# Fitting a minibinder to an MSMEG_0570 family protein

The starting design is a helical minibinder of 79 residues with no settled predicted position on its target. That target is an MSMEG_0570 family protein, or possibly one domain of it, from an unclassified Picosynechococcus.

Target sequence: MPAVTFDIVWPDGSQDQFYSPSTVVHDYFQAGQYYGLTDFVHRSQTALTLASKRVEQRYGRPCSLALKQLQYIEQKANKFTDQPKAQVRILADDTEFD

Starting design: SRDERRLERLLRRQLRKNGVDSPELVRFLMREHREFVRNGGEDVERLLENLKRRLREYGIESAADDVINLILAFSDPDN

Predicted starting complex, target first:
Amino acid sequence: MPAVTFDIVWPDGSQDQFYSPSTVVHDYFQAGQYYGLTDFVHRSQTALTLASKRVEQRYGRPCSLALKQLQYIEQKANKFTDQPKAQVRILADDTEFD
Amino acid sequence: SRDERRLERLLRRQLRKNGVDSPELVRFLMREHREFVRNGGEDVERLLENLKRRLREYGIESAADDVINLILAFSDPDN
């Protein structure tokens, strides 16, 4: 399956759209689900690192875009570290894009 | 196809992040994707060089790694 996007809502209500070079991200996130901030970051680290590794295994080069998105996720999550119960929500409609 | 429409939207987004909104550049990138797939997905270095050359004309050669990563992700049938 080709690359996918996933949309999220941060604890402050802001939204971001992220790209994954692999559908493996669907193994780590469910549409519509809320995740605690730390859990969301850990899942993001695992999913995007694996996705980048699959690109590297196929084409001999890692997916720098996925790794840059992971850096952004980590940096933005740091803005909410004073809210240990903050949650991130995965939006439900990323499969409708054509 | 649905995958081509998704790739096109992501490419437009990536270009806009770099200050470029050019339908002509998007068409070029989509053509490079189709050619890469038609040729079996084999010559990544030629693809990268073609992308760098055209992106340089727009002053955003530094976006080449991100752009090629999108194209590669949509070119792997096992992904």

Every structure and outcome here is computed, and nothing has been measured in an assay. Substitutions are always in the binder, and each design is built on the running best and compared with it.

## Helix 1 and the far end of the chain

Problem: Suppose R5Q were present, removing a charge from helix 1 where R5 has no defined contact. Would this become a poorer binder?

Solution: No, it is predicted to be about as good as before. The binder remains unplaced, and the start stays the running best.

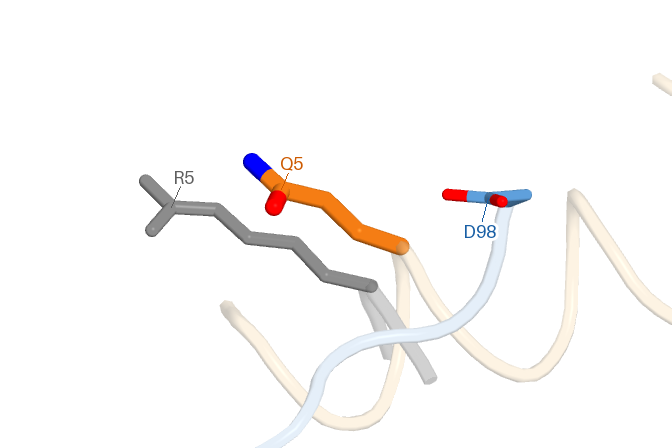
R5Q near target D98, with the old side chain gray, the new one orange and target residues blue. In every panel, a dashed line is a polar contact in that particular model; some don't hold up in repeat predictions, and the text doesn't count them.

Problem: If we make R13K in helix 1 with L70M and L72R in helix 4, none at a position with known partners, do we lose affinity?

Solution: Yes, predicted affinity falls, and the set is dropped. With no reliable pose, contacts cannot explain the loss.

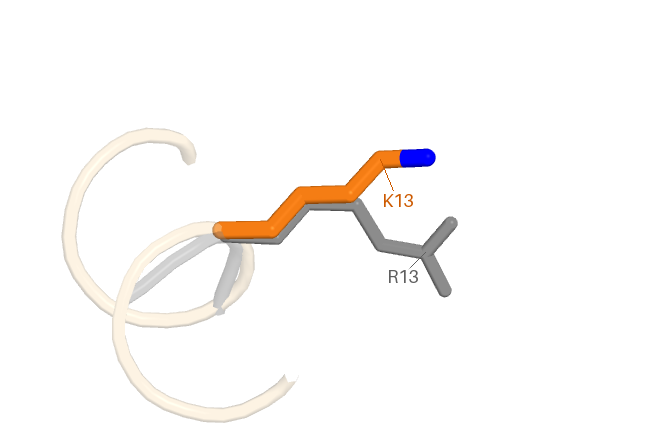
R13K, with the old binder laid onto the new pose and no target residue close enough to draw.

Problem: R9 in helix 1 has no established partner. Would R9N help or hurt the interaction?

Solution: Neither, in the prediction. The shorter, neutral side chain leaves the placement uncertain and is not kept.

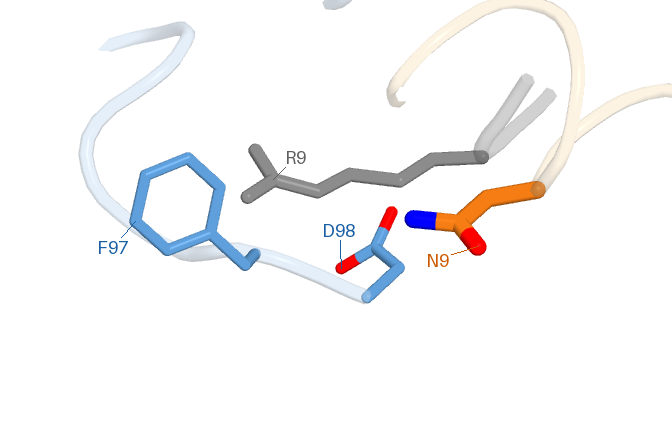
R9N near target F97 and D98.

Problem: Does R2H, replacing another helix 1 arginine without defined contacts, do anything to binding?

Solution: Not really, it is computed to be neutral. The binder still does not settle, and R2 stays.

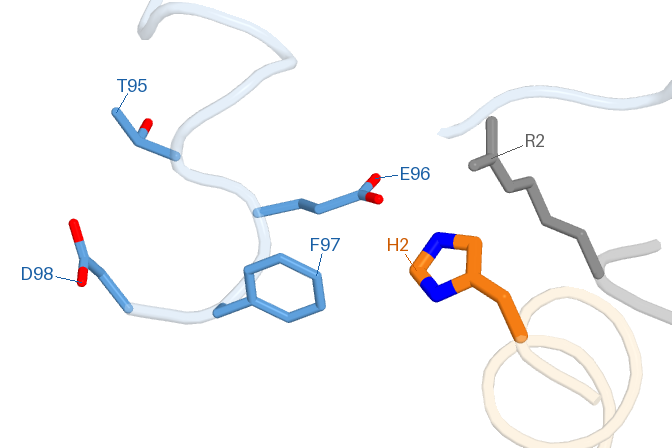
R2H near target T95, E96, F97 and D98.

Problem: D3 in helix 1 also lacks a known partner. Relative to the running best, would D3F raise or lower binding?

Solution: Neither; predicted binding is essentially unchanged. Trading an acid for an aromatic ring brings no clear pose, so D3 remains.

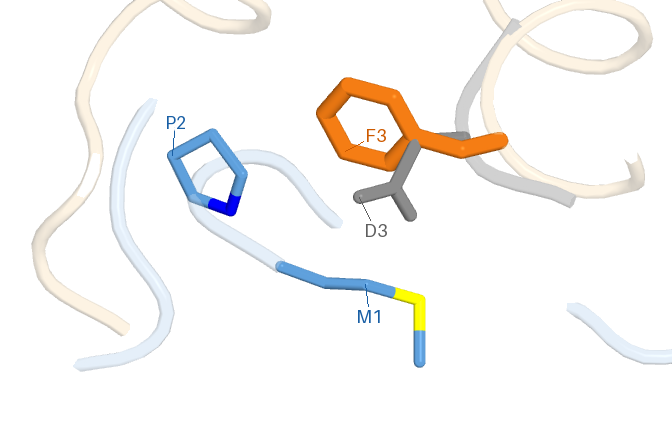
D3F near target M1 and P2.

Problem: Suppose R6Q in helix 1, A73I in helix 4 and N79R in the tail were present, all at positions without defined contacts. Would the binder be poorer?

Solution: No, it is modelled as about equal, and still unplaced. We continue from the starting design.

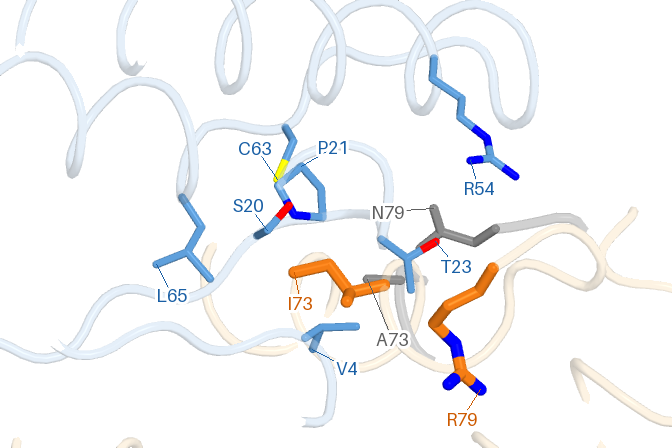
N79R and A73I among target V4, S20, P21, T23, R54, C63 and L65.

## Along helix 4

Problem: If we make only L70M, where the leucine has no established partner, do we lose affinity?

Solution: No, predicted affinity holds, again without a reliable pose, and L70 stays. The earlier loss therefore probably involves R13K, L72R or the combination.

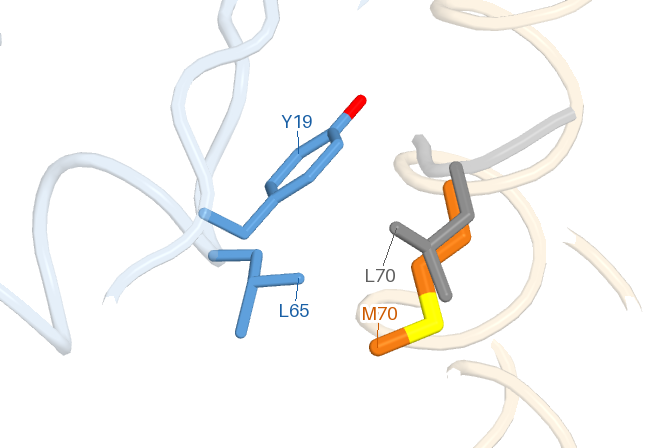
L70M near target Y19 and L65.

Problem: A73 has no defined contact. Would A73G help or hurt?

Solution: Help, by a large predicted margin, making this the running best. The binder now has a clear pose, with G73 forming a backbone-to-backbone hydrogen bond to target A3. Glycine usually destabilizes a helix, but here the missing side chain probably lets the chains approach more closely than alanine or isoleucine allows.

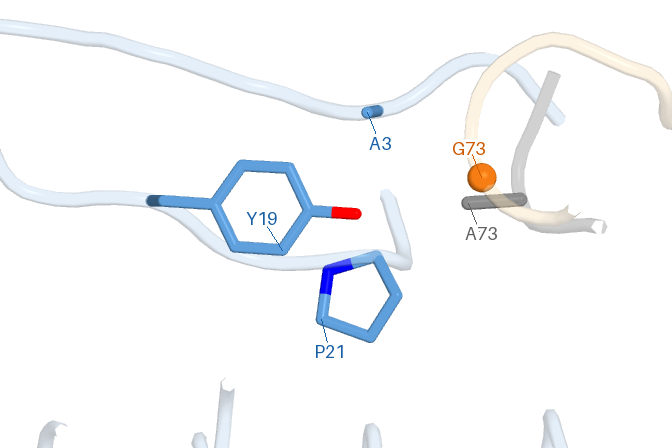
A73G with target A3, Y19 and P21.

Problem: L70 now rests against target Y19 and L65. Does L70W do anything to binding?

Solution: Yes, it strengthens predicted binding and is carried forward. W70 keeps the same partners, and its broad ring plausibly covers this hydrophobic patch more fully. The gain comes even though binder L10 leaves target Y19 and binder D66 stops packing against target K68.

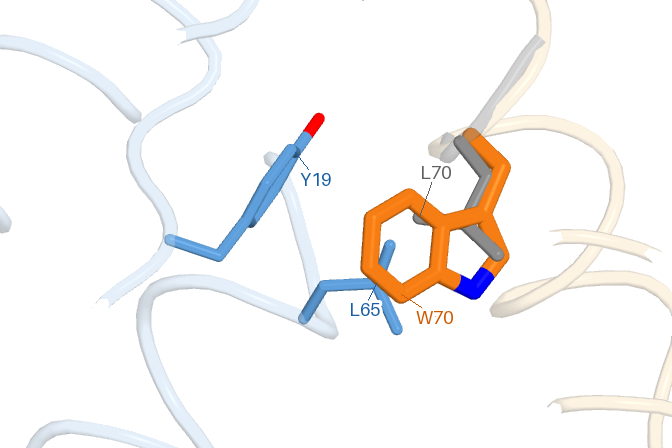
L70W with target Y19 and L65.

Problem: N69 lies against target C63 and L65 and hydrogen-bonds to target S64. Would N69S be expected to raise or lower binding?

Solution: Neither; it would likely leave binding unchanged, so N69 stays. Serine loses target C63, keeps L65 and bonds to both the side chain and backbone of S64. Elsewhere, binder D65, D66 and I68 gain contacts with target S64, K68 and R61, respectively. Either small polar residue seems to suit this spot.

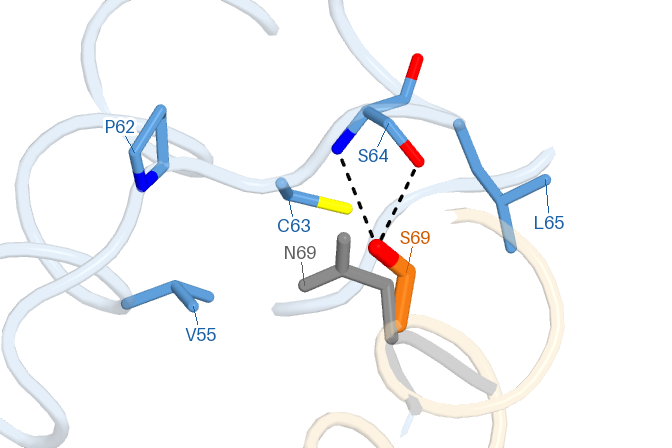
N69S with target V55, P62, C63, S64 and L65.

Problem: D66 hydrogen-bonds to target S64, touches target L65 and forms a salt bridge with target K68. Suppose D66Y were present. Would the binder be poorer?

Solution: Yes, far poorer in the prediction, and D66 stays. Tyrosine retains only the L65 contact. Binder N69 gains a backbone bond to target Y19, but binder R13, D65 and N79 lose their links to target Q17, R61 and P2, respectively. A bulky neutral ring probably cannot replace a short acid that serves both a hydroxyl and a lysine.

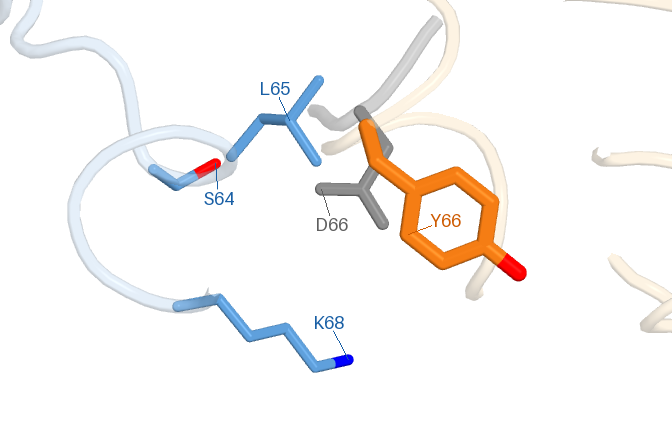
D66Y with target S64, L65 and K68.

## The tail and the surrounding interface

Problem: The binder's last residue, N79, touches target M1 and P2. If we make N79I, do we lose affinity?

Solution: No, predicted affinity rises sharply, and this becomes the running best. The tail relocates: I79 nestles against target S22, R54, R58 and Y59, while its backbone bonds to target S22 and T23. Binder D3 and F74 now touch target P2, and the backbone of binder D65 bonds to target S64. Isoleucine likely anchors the tail by packing against the tyrosine ring and the nonpolar stems of the arginines.

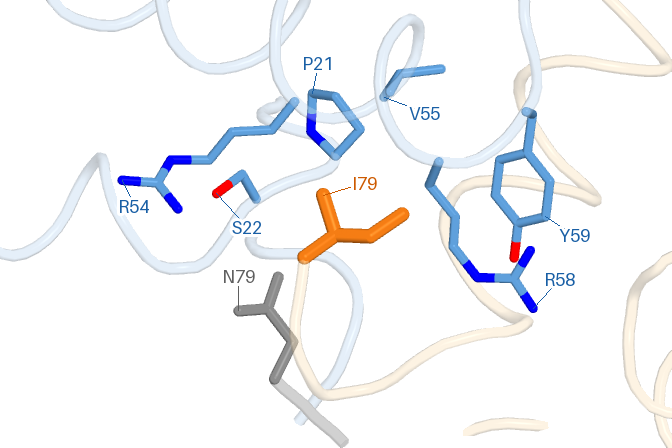
N79I, with the old binder laid onto the new pose, among target P21, S22, R54, V55, R58 and Y59.

Problem: R6 hydrogen-bonds to target T5 and the backbone of target A3, L10 grazes target T5 and Q17, and I79 occupies its new site. Would R6Q, L10I and I79V together help or hurt?

Solution: Hurt, with a large predicted loss, so none is kept. Q6 only brushes target E96, and neither I10 nor V79 holds a lasting contact. Backbone bonds from binder G40 and G41 to target R58, and from binder D65 to target S64, also vanish. Valine may be too short to anchor the tail, but the loss of R6's bonds could matter too.

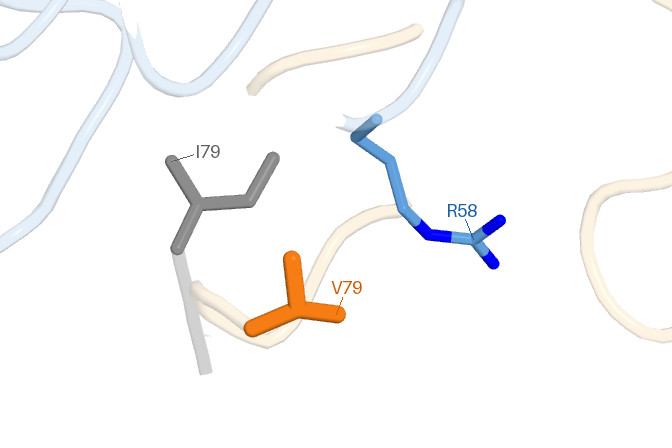
I79V near target R58, with the old binder laid onto the new pose.

Problem: R9 has no lasting contact, V44 in helix 3 touches target Y59, and D66 engages target S64, L65 and K68. Do R9Q, V44I and D66N together do anything to binding?

Solution: Yes, they greatly weaken predicted binding and are discarded. Q9 stays unengaged and I44 adds target R61, but N66 keeps only target L65. Binder R5 loses a salt bridge to target D98, and binder D65 loses its bond to target S64. The echo of D66Y suggests that the charge at 66 matters, though this design does not isolate it.

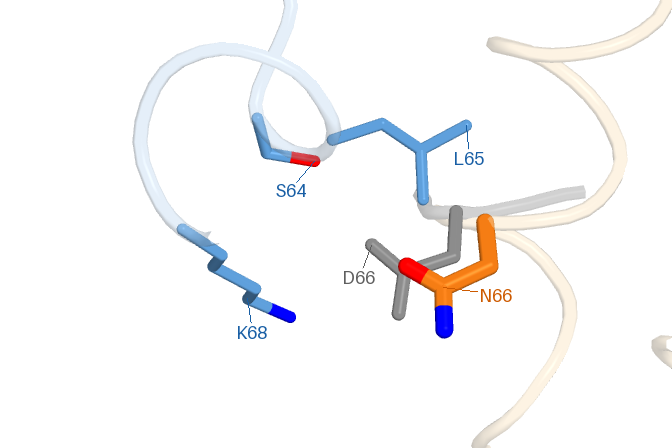
D66N with target S64, L65 and K68.

Problem: F74 in helix 4 packs against target P2 and A3. Relative to the running best, would F74L raise or lower binding?

Solution: Lower it, and steeply, according to the prediction, so F74 remains. Leucine keeps target A3 but loses P2, as does binder D3, and binder G40 and G41 release target R58. New contacts from binder D66 to target S64 and binder D76 to target Y59 do not compensate. A flat aromatic face probably fits the proline better, helping to hold the wider pose.

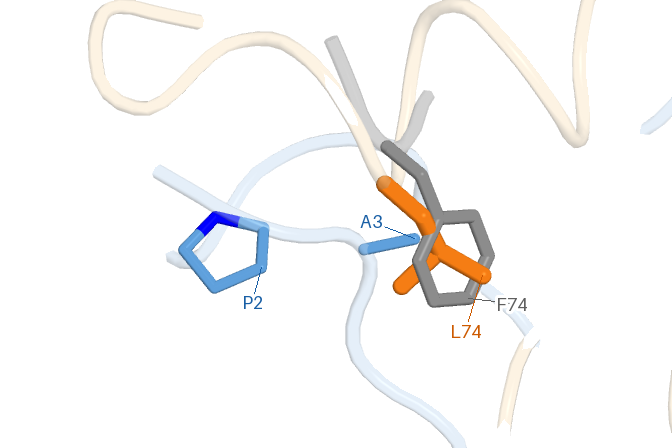
F74L with target P2 and A3.

Problem: D65 pairs with target R61, and its backbone bonds to target S64. N69 contacts target C63, S64 and L65, while L72 lies against target Y59 and R61. Suppose D65E, N69S and L72F were present. Would the binder be poorer?

Solution: No, it is predicted to be better, and all three are kept. E65 preserves the aspartate's contacts, and S69 keeps the asparagine's partners while adding a bond to the backbone of target S64. F72 extends its packing to target V55, which binder I79 now touches too. Fuller hydrophobic packing is a plausible reason, and N69S alone was neutral in an earlier background, but no single substitution can take the credit.

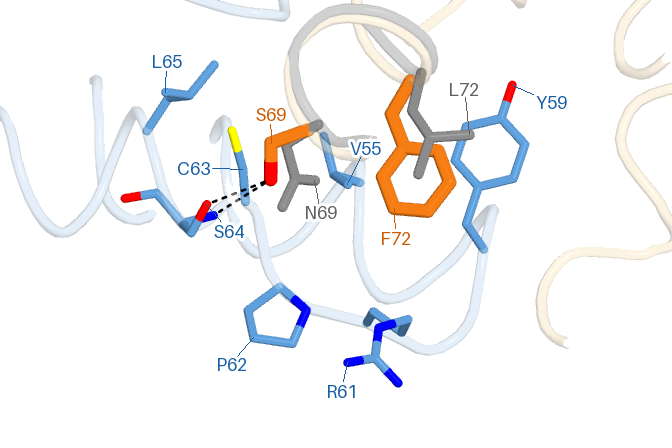
N69S and L72F with target V55, Y59, R61, P62, C63, S64 and L65.

## What the target wants

That last design is the best overall, combining D65E, N69S, L70W, L72F, A73G and N79I. It has a well-defined modelled interface and is predicted to bind far better than the start.

Final design: SRDERRLERLLRRQLRKNGVDSPELVRFLMREHREFVRNGGEDVERLLENLKRRLREYGIESAAEDVISWIFGFSDPDI

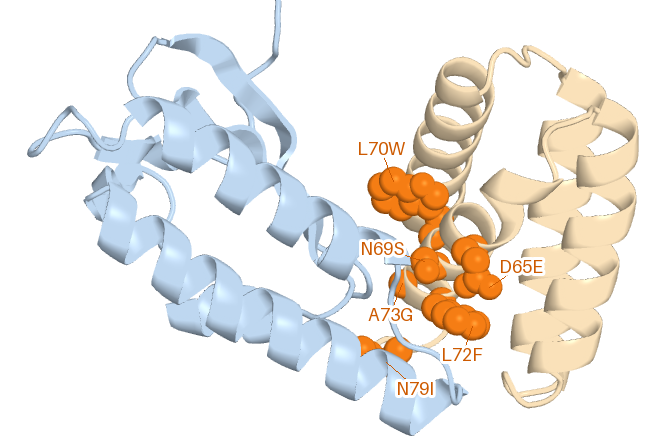
The final complex, with the target pale blue, the binder pale orange and side chains that differ from the start as orange spheres.

The predictions favor an interface carried by helix 4 and the tail. Glycine at 73 allows a backbone bond to target A3, with aromatic residues around it: W70 on target Y19 and L65, F74 on target P2 and A3, and, less certainly, F72 on target V55, Y59 and R61. Isoleucine at 79 fits among target S22, R54, V55, R58 and Y59.

The polar positions favor aspartate at 66 for target S64 and K68, serine or asparagine at 69 for target S64, and either acid at 65 for target R61. Other binder contacts appear supportive but were not tested individually. E42, D76 and the backbones of G40 and G41 engage target R58, E45 pairs with target R61, F36 and V44 cover target Y59, and R6 and R13 bond to target A3 and Q17.

The predictions argue against a side chain at 73, leucine at 74 and tyrosine at 66. They also suggest caution with asparagine at 66, valine at 79 and arginine at 72, although each of those was tried only alongside other substitutions.